Scientist: The site on this bacterial pentapeptide repeat-containing protein mixes exposed aromatic rings with acidic and basic side chains. How does a minibinder cover the rings without stranding the charges?

The target sequence is MVVILNKKSAPTKTSLMARKAIDEDEDEEDEDFSDEEEEEEGISEMRSSEIDSDEAKPKTLTRKEAIDILQTTRDFSKMDFRKANLAKLDFSNCNFETSNLSYVNFKDSNLEGCNFTNASLWNANLEGANLTRANLEDADLDYTKLRGAILYRANVRRATLPTDLIPREEILRSINEGTKVNR

The starting binder is QELTEAEYRRRIAELKQLLDEAMKSSKPLTNAEWIAVMQAIKDLRKRLKRVRRRARGVSDDEDPDDFDDDDLQ

Computed backbone of the complex, before any changes:
Amino acid sequence: MVVILNKKSAPTKTSLMARKAIDEDEDEEDEDFSDEEEEEEGISEMRSSEIDSDEAKPKTLTRKEAIDILQTTRDFSKMDFRKANLAKLDFSNCNFETSNLSYVNFKDSNLEGCNFTNASLWNANLEGANLTRANLEDADLDYTKLRGAILYRANVRRATLPTDLIPREEILRSINEGTKVNR
Amino acid sequence: QELTEAEYRRRIAELKQLLDEAMKSSKPLTNAEWIAVMQAIKDLRKRLKRVRRRARGVSDDEDPDDFDDDDLQ
Repeated sequence: MVVILNKKSAPTKTSLMARKAIDEDEDEEDEDFSDEEEEEEGISEMRSSEIDSDEAKPKTLTRKEAIDILQTTRDFSKMDFRKANLAKLDFSNCNFETSNLSYVNFKDSNLEGCNFTNASLWNANLEGANLTRANLEDADLDYTKLRGAILYRANVRRATLPTDLIPREEILRSINEGTKVNR
Repeated sequence: QELTEAEYRRRIAELKQLLDEAMKSSKPLTNAEWIAVMQAIKDLRKRLKRVRRRARGVSDDEDPDDFDDDDLQ
């Protein structure tokens, strides 16, 4: 089987760049900013068998790995991106079903049409995010920052929304009219 | 064996604090453990909502198919 060699979730570059890029949100250090690979000797020849296994290394996924997925399957279902910095990326129509996105930074990201069914967005930053037509059914958005977000036509059936922080009417107006959340 | 509203809120707060402290720990919860705690919180929220509706005098069947009964609490 010939797999798509184009964008393996290549480890070195992903790790190296993400470790240095902690400037997002001026400090979204969850963006795996460390530089565990100080020698980036163009090691493009990857033993994918040794690197792409999440079982051998159960850790949360990073911004670089997310960018790799965007270029391939666009399927993030059941993955663990807790605390990842995913700001200012275009995830339109991606699948995040049942993913763990607690504390993720989605600020200013395009999440239009995304499937977040049963996802955890607990304490996530969704400020300025576009959630138009996103499916948030059964998702947990408690403590989520939503200022500036747009929820036009989002499906929030059985979702937990941060109504302790944002008036319910404001959220509903964004869903029904496409206005930006003011809080 | 029904808890009071305050007791449900306390249990929910305790689980939320457990998640928050796990995120700050050097040994975070596994994904499966995180999901299990989130499910417990969801179940408690459903029960809390029912207790609140009864306290307001709204019968459970007055909103039996609230399709956006999403616990917007």

Colleague: The structures here are computed, so every effect on binding is a prediction rather than a measurement. The binder starts with two helices against the target's loops, followed by an acidic tail. Its Lys16, Leu19, Trp34 and Met38 gather around the target's Trp122, while its Arg45 pairs with the target's Asp140 and Asp142. This is our first reference.

Scientist: What does I41K do, in the second helix?

Colleague: It is predicted to leave binding about the same. Ile41 has no lasting contact, whereas lysine lies against the target's Trp122 and forms salt bridges with Asp140 and Asp142. But the pose shifts, costing the binder its Arg45 bridge to Asp140 and its Lys42 hydrogen bond to the Asp138 backbone. Gains and losses may cancel, and the reference stays.

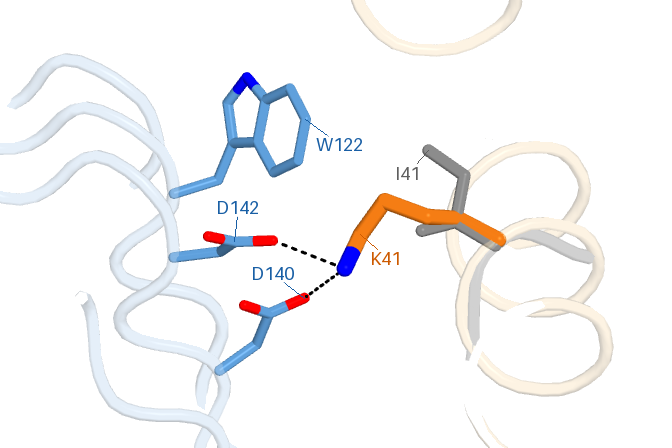
I41K near the target's Trp122, Asp140 and Asp142, with the old binder laid onto the new pose, the old side chain gray, the new one orange and target residues blue. The close-ups each come from a single predicted structure, whose polar contacts are dashed; the text goes by what most predictions agree on, which may be fewer bonds.

Scientist: And R45A in that helix, with F67Y and L72I in the tail?

Colleague: That variant is predicted to bind more weakly and is dropped. It has no reliable pose to inspect. Alanine cannot make Arg45's salt bridges, a plausible cost, while Phe67 only grazed the target and Leu72 had no stable contact. Still, the three effects cannot be separated.

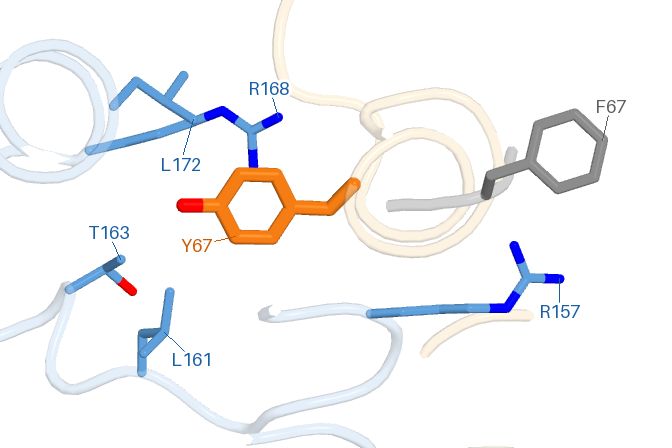
F67Y laid onto the earlier pose, beside the target's Arg157, Leu161, Thr163, Arg168 and Leu172.

Scientist: What about L72G alone?

Colleague: It is predicted to boost binding and becomes the reference. Glycine merely brushes the target's Asp164, but the pose changes and the tail gains hydrogen bonds. Binder Asp66 and Asp68 pair backbone to backbone with target Arg158 and Ala159, and the Phe67 backbone bonds to Arg168. Glycine's flexibility may let the tail settle there.

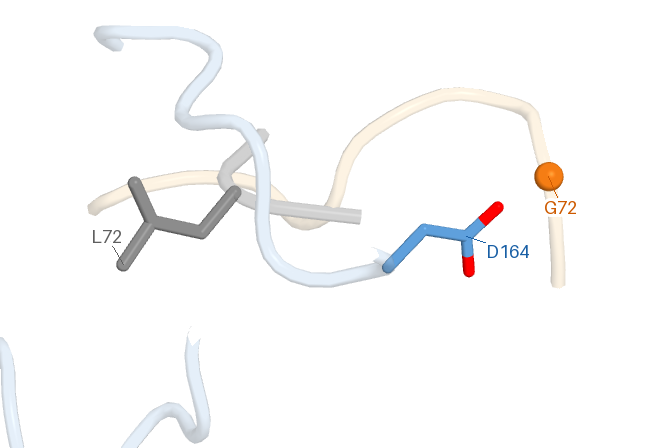
L72G near the target's Asp164, with the old binder laid onto the new pose.

Scientist: At the other end of the chain, Q1K?

Colleague: Predicted binding hardly changes, so glutamine stays. It only skims the target's Asp25, and lysine finds no lasting partner. An opposite charge nearby does not guarantee a salt bridge.

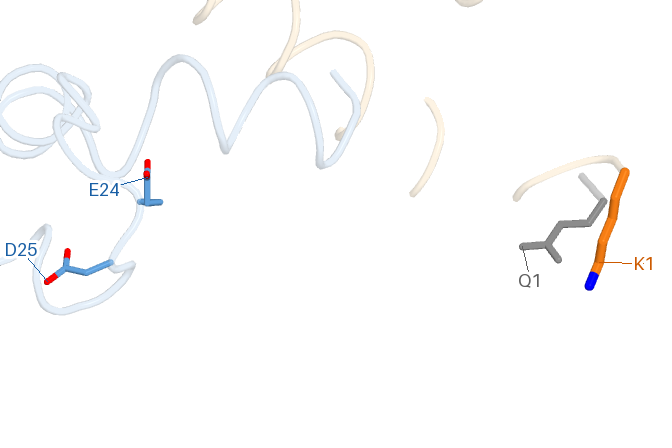
Q1K with the target's Glu24 and Asp25.

Scientist: How does I35M fare, in the second helix?

Colleague: This variant is predicted to bind more tightly, and it takes over as the reference. Isoleucine had no persistent contact, but methionine rests against the target's Asn100 and Ser120. As the pose adjusts, binder Trp34 also regains contact with Asn100. The longer, unbranched side chain probably reaches surface that isoleucine cannot.

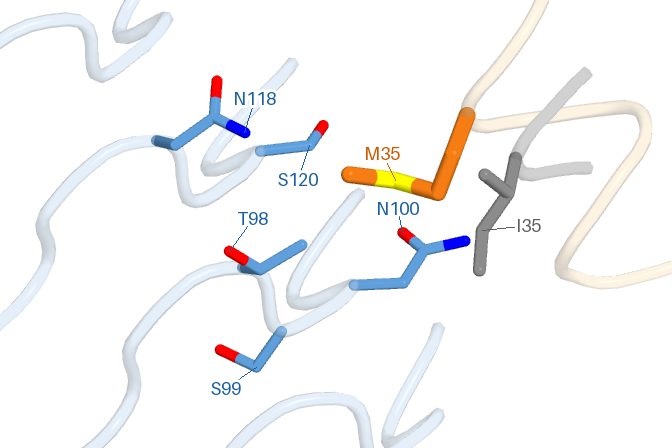
I35M beside the target's Thr98, Ser99, Asn100, Asn118 and Ser120.

Scientist: And N31K, a helical turn earlier?

Colleague: It is predicted to diminish binding sharply and is discarded. Asn31 sits against the target's Asp80 and hydrogen-bonds to Asn100. Lysine might seem a good partner for Asp80, yet no dependable pose emerges. A small, neutral amide may fit where a long, charged chain does not.

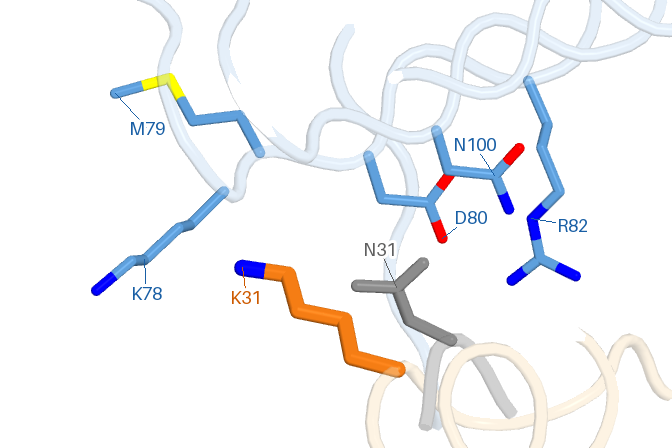
N31K with the target's Lys78, Met79, Asp80, Arg82 and Asn100.

Scientist: Suppose we combine D20S in the first helix, W34F in the second and E62A in the tail?

Colleague: Together they are predicted to boost binding, and all three enter the reference. Ser20 gives up aspartate's hydrogen bond to the target's Tyr103, keeping only a light touch there and on Trp122. Phe34 still covers Arg82, Asn100 and Ser102, loses the hydrogen bond to Ser102, and meets Trp122 instead of Tyr103. Position 62 has no sustained contact either way.

In the shifted pose, binder Met23 gains packing against Arg82 and a backbone hydrogen bond to Lys83. Better fit may outweigh the lost bonds, but no single substitution can take the credit.

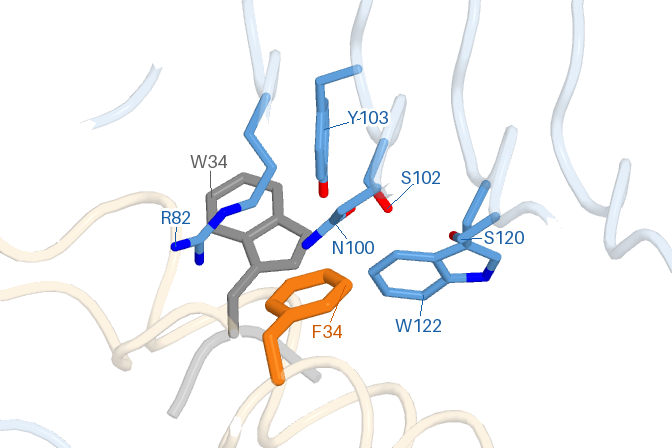
W34F among the target's Arg82, Asn100, Ser102, Tyr103, Ser120 and Trp122.

Scientist: What happens when R45E reverses a charge?

Colleague: The variant is predicted to bind more weakly, so arginine stays. Its salt bridges to the target's Asp140 and Asp142 give way to a negative charge near Asp142, which probably repels. The pose moves, and binder Phe67 and Asp68 lose backbone hydrogen bonds too.

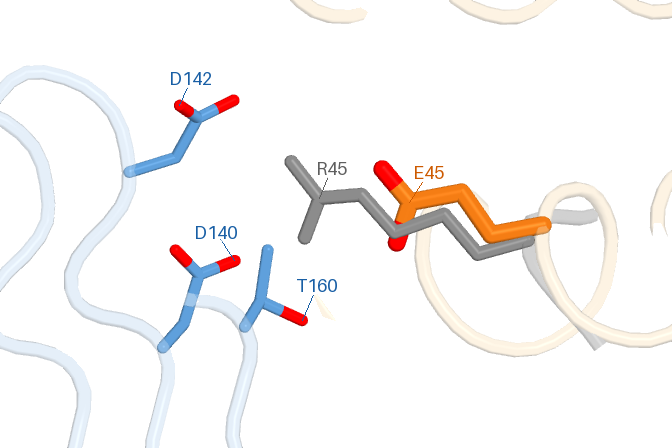
R45E with the target's Asp140, Asp142 and Thr160.

Scientist: And D68E, which lengthens an acid in the tail?

Colleague: No real change in binding is predicted, and the reference holds. Despite a shift in pose, both residues make backbone hydrogen bonds with the target's Ala159 and Leu161. Glutamate adds packing against Arg158 and Ala159, but the backbone seems to matter more here.

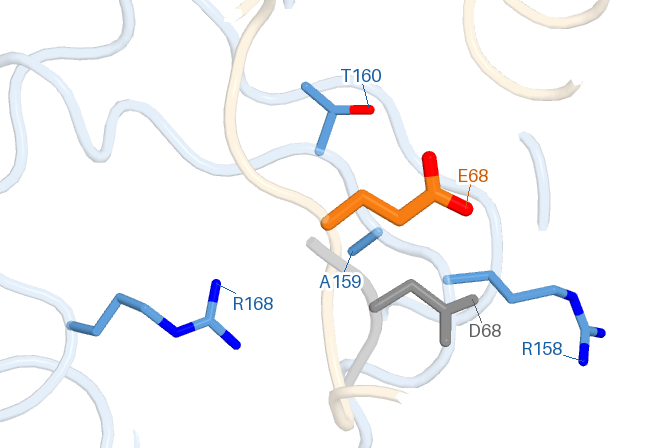
D68E beside the target's Arg158, Ala159, Thr160 and Arg168.

Scientist: What about a hydrophobic substitution, R45L?

Colleague: It is predicted to diminish binding and is not kept. Leucine forms neither salt bridge and scarcely reaches the target's Thr160, which arginine lay against. The tail rearranges, with Phe67 gaining contact with Ala159 but backbone hydrogen bonds to Arg168 and Thr163 disappearing. Since a neutral residue also loses ground, the positive charge itself probably helps.

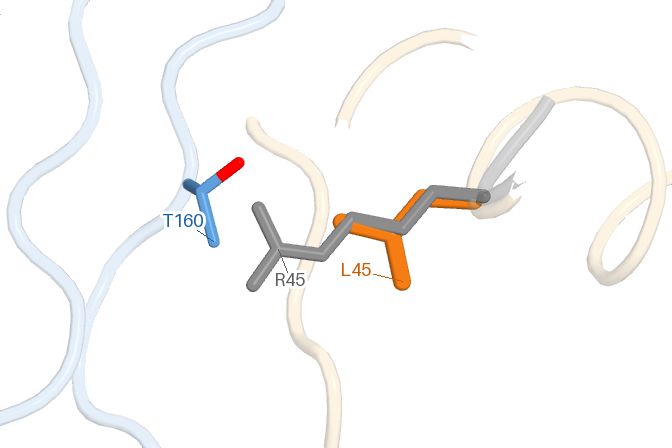
R45L near the target's Thr160, with the old binder laid onto the new pose.

Scientist: How do L15A and L19Q in the first helix go with F34L?

Colleague: That combination is predicted to bind far more weakly, and we leave it behind. No convincing pose is found. Leu19 and Phe34 both covered the target's Trp122, so a polar replacement and a smaller one may erode that patch. Leu15 has no regular target contact but could support the binder's fold. The individual effects are unresolved.

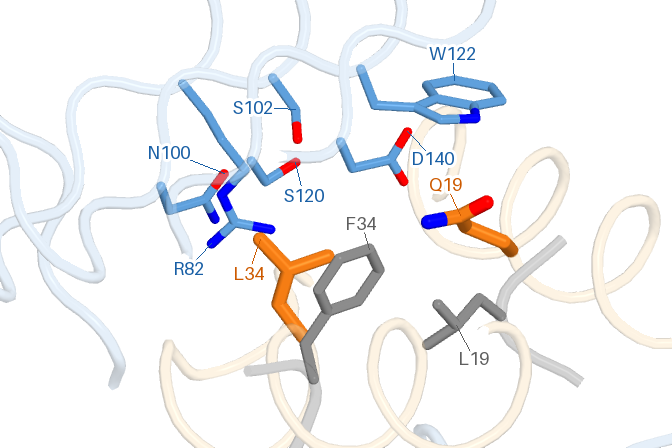
F34L and L19Q with the target's Arg82, Asn100, Ser102, Ser120, Trp122 and Asp140.

Scientist: And L19K with K42R and D68E?

Colleague: These are predicted to diminish binding severely, so none is carried forward. Again the pose is uncertain. D68E alone was neutral, which points toward the other two. Lys19 brings charge where leucine met the target's Trp122, and Arg42 may disturb lysine's hydrogen bonds to Asn118 and the Asp138 backbone.

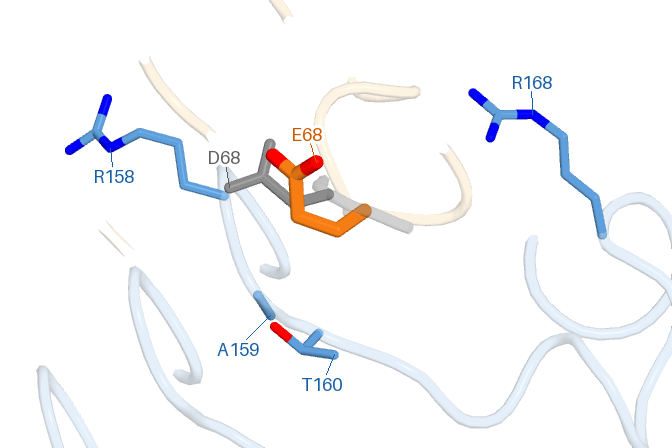
D68E with the target's Arg158, Ala159, Thr160 and Arg168.

Scientist: What does L19R do by itself?

Colleague: The variant is predicted to bind much more weakly, so leucine remains. Arginine still lies on the target's Trp122 and even bridges to Asp140. But the pose shifts: binder Lys16 loses its packing on Trp122 and Tyr143, and Met23, though now touching Trp122, loses its bond to Lys83. Together with the glutamine and lysine variants, this suggests that position 19 needs a compact, nonpolar side chain.

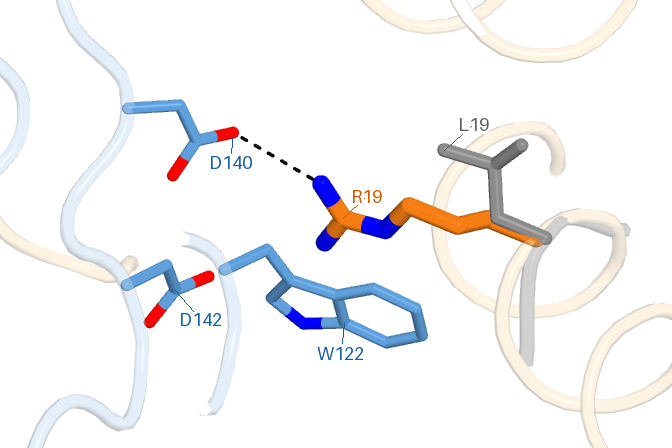
L19R near the target's Trp122, Asp140 and Asp142, with the old binder laid onto the new pose.

Scientist: And N31D, which keeps nearly the same shape?

Colleague: It is predicted to diminish binding greatly and is set aside. No trustworthy pose results, but aspartate would lose asparagine's hydrogen-bond donor and put negative charge beside the target's Asp80. With lysine also unfavorable, the neutral amide seems important.

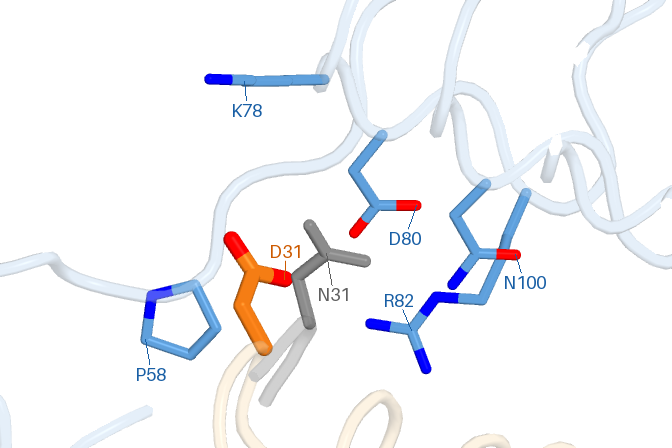
N31D laid onto the earlier pose, with the target's Pro58, Lys78, Asp80, Arg82 and Asn100.

Scientist: What about P64V, in the tail?

Colleague: Binding is predicted to stay much as it is, and proline is retained. It only grazes the target's Arg157, and valine makes no lasting contact in the shifted pose, so this position seems peripheral.

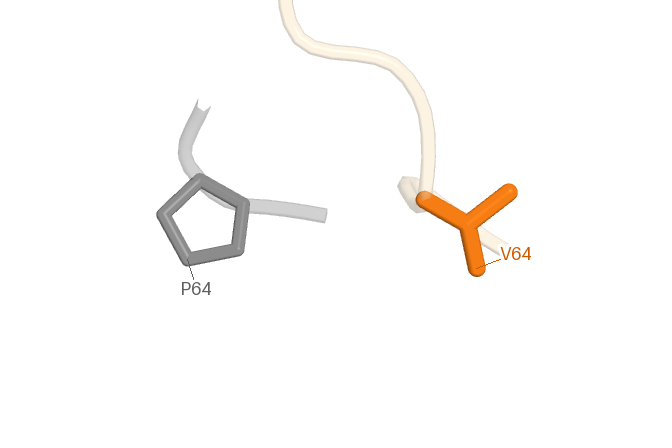
P64V with the old binder laid onto the new pose and no target residue close enough to draw.

Scientist: Which design comes out best overall?

Colleague: The one carrying D20S, W34F, I35M, E62A and L72G. It is predicted to bind far more tightly than the start, with a confidently modeled interface.

Its sequence is QELTEAEYRRRIAELKQLLSEAMKSSKPLTNAEFMAVMQAIKDLRKRLKRVRRRARGVSDDADPDDFDDDDGQ

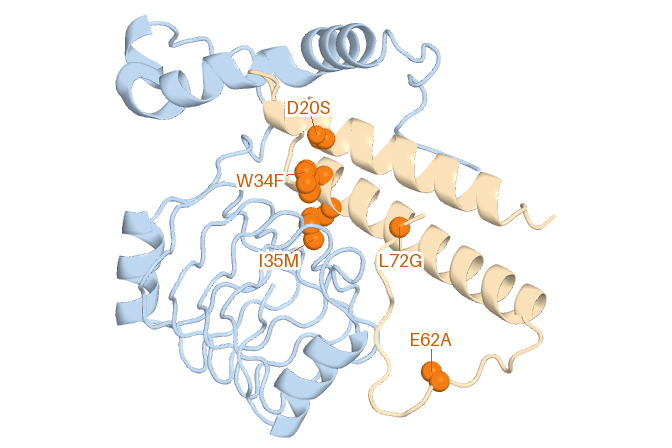
The final complex, with the target pale blue, the binder pale orange and side chains that differ from the start as orange spheres.

Scientist: So what does this target want from a binder?

Colleague: The predictions favor nonpolar cover for its Trp122, supplied by binder Leu19, Phe34 and Met38, with Met23 against Tyr103 and Met35 reaching Asn100 and Ser120. They favor a neutral amide at binder position 31 and arginine at 45, facing the target's Asp140 and Asp142. Binder Lys16 also pairs with Asp142, and Lys42 bonds to Asn118.

In the tail, glycine at 72 is favored, apparently letting the backbone pair with target residues 158 to 163 while Phe67 nestles against Val156, Leu161, Ile171 and Leu172. The predictions argue against charge at binder positions 19 and 31, against removing the positive charge at 45, and against adding salt bridges that displace existing contacts.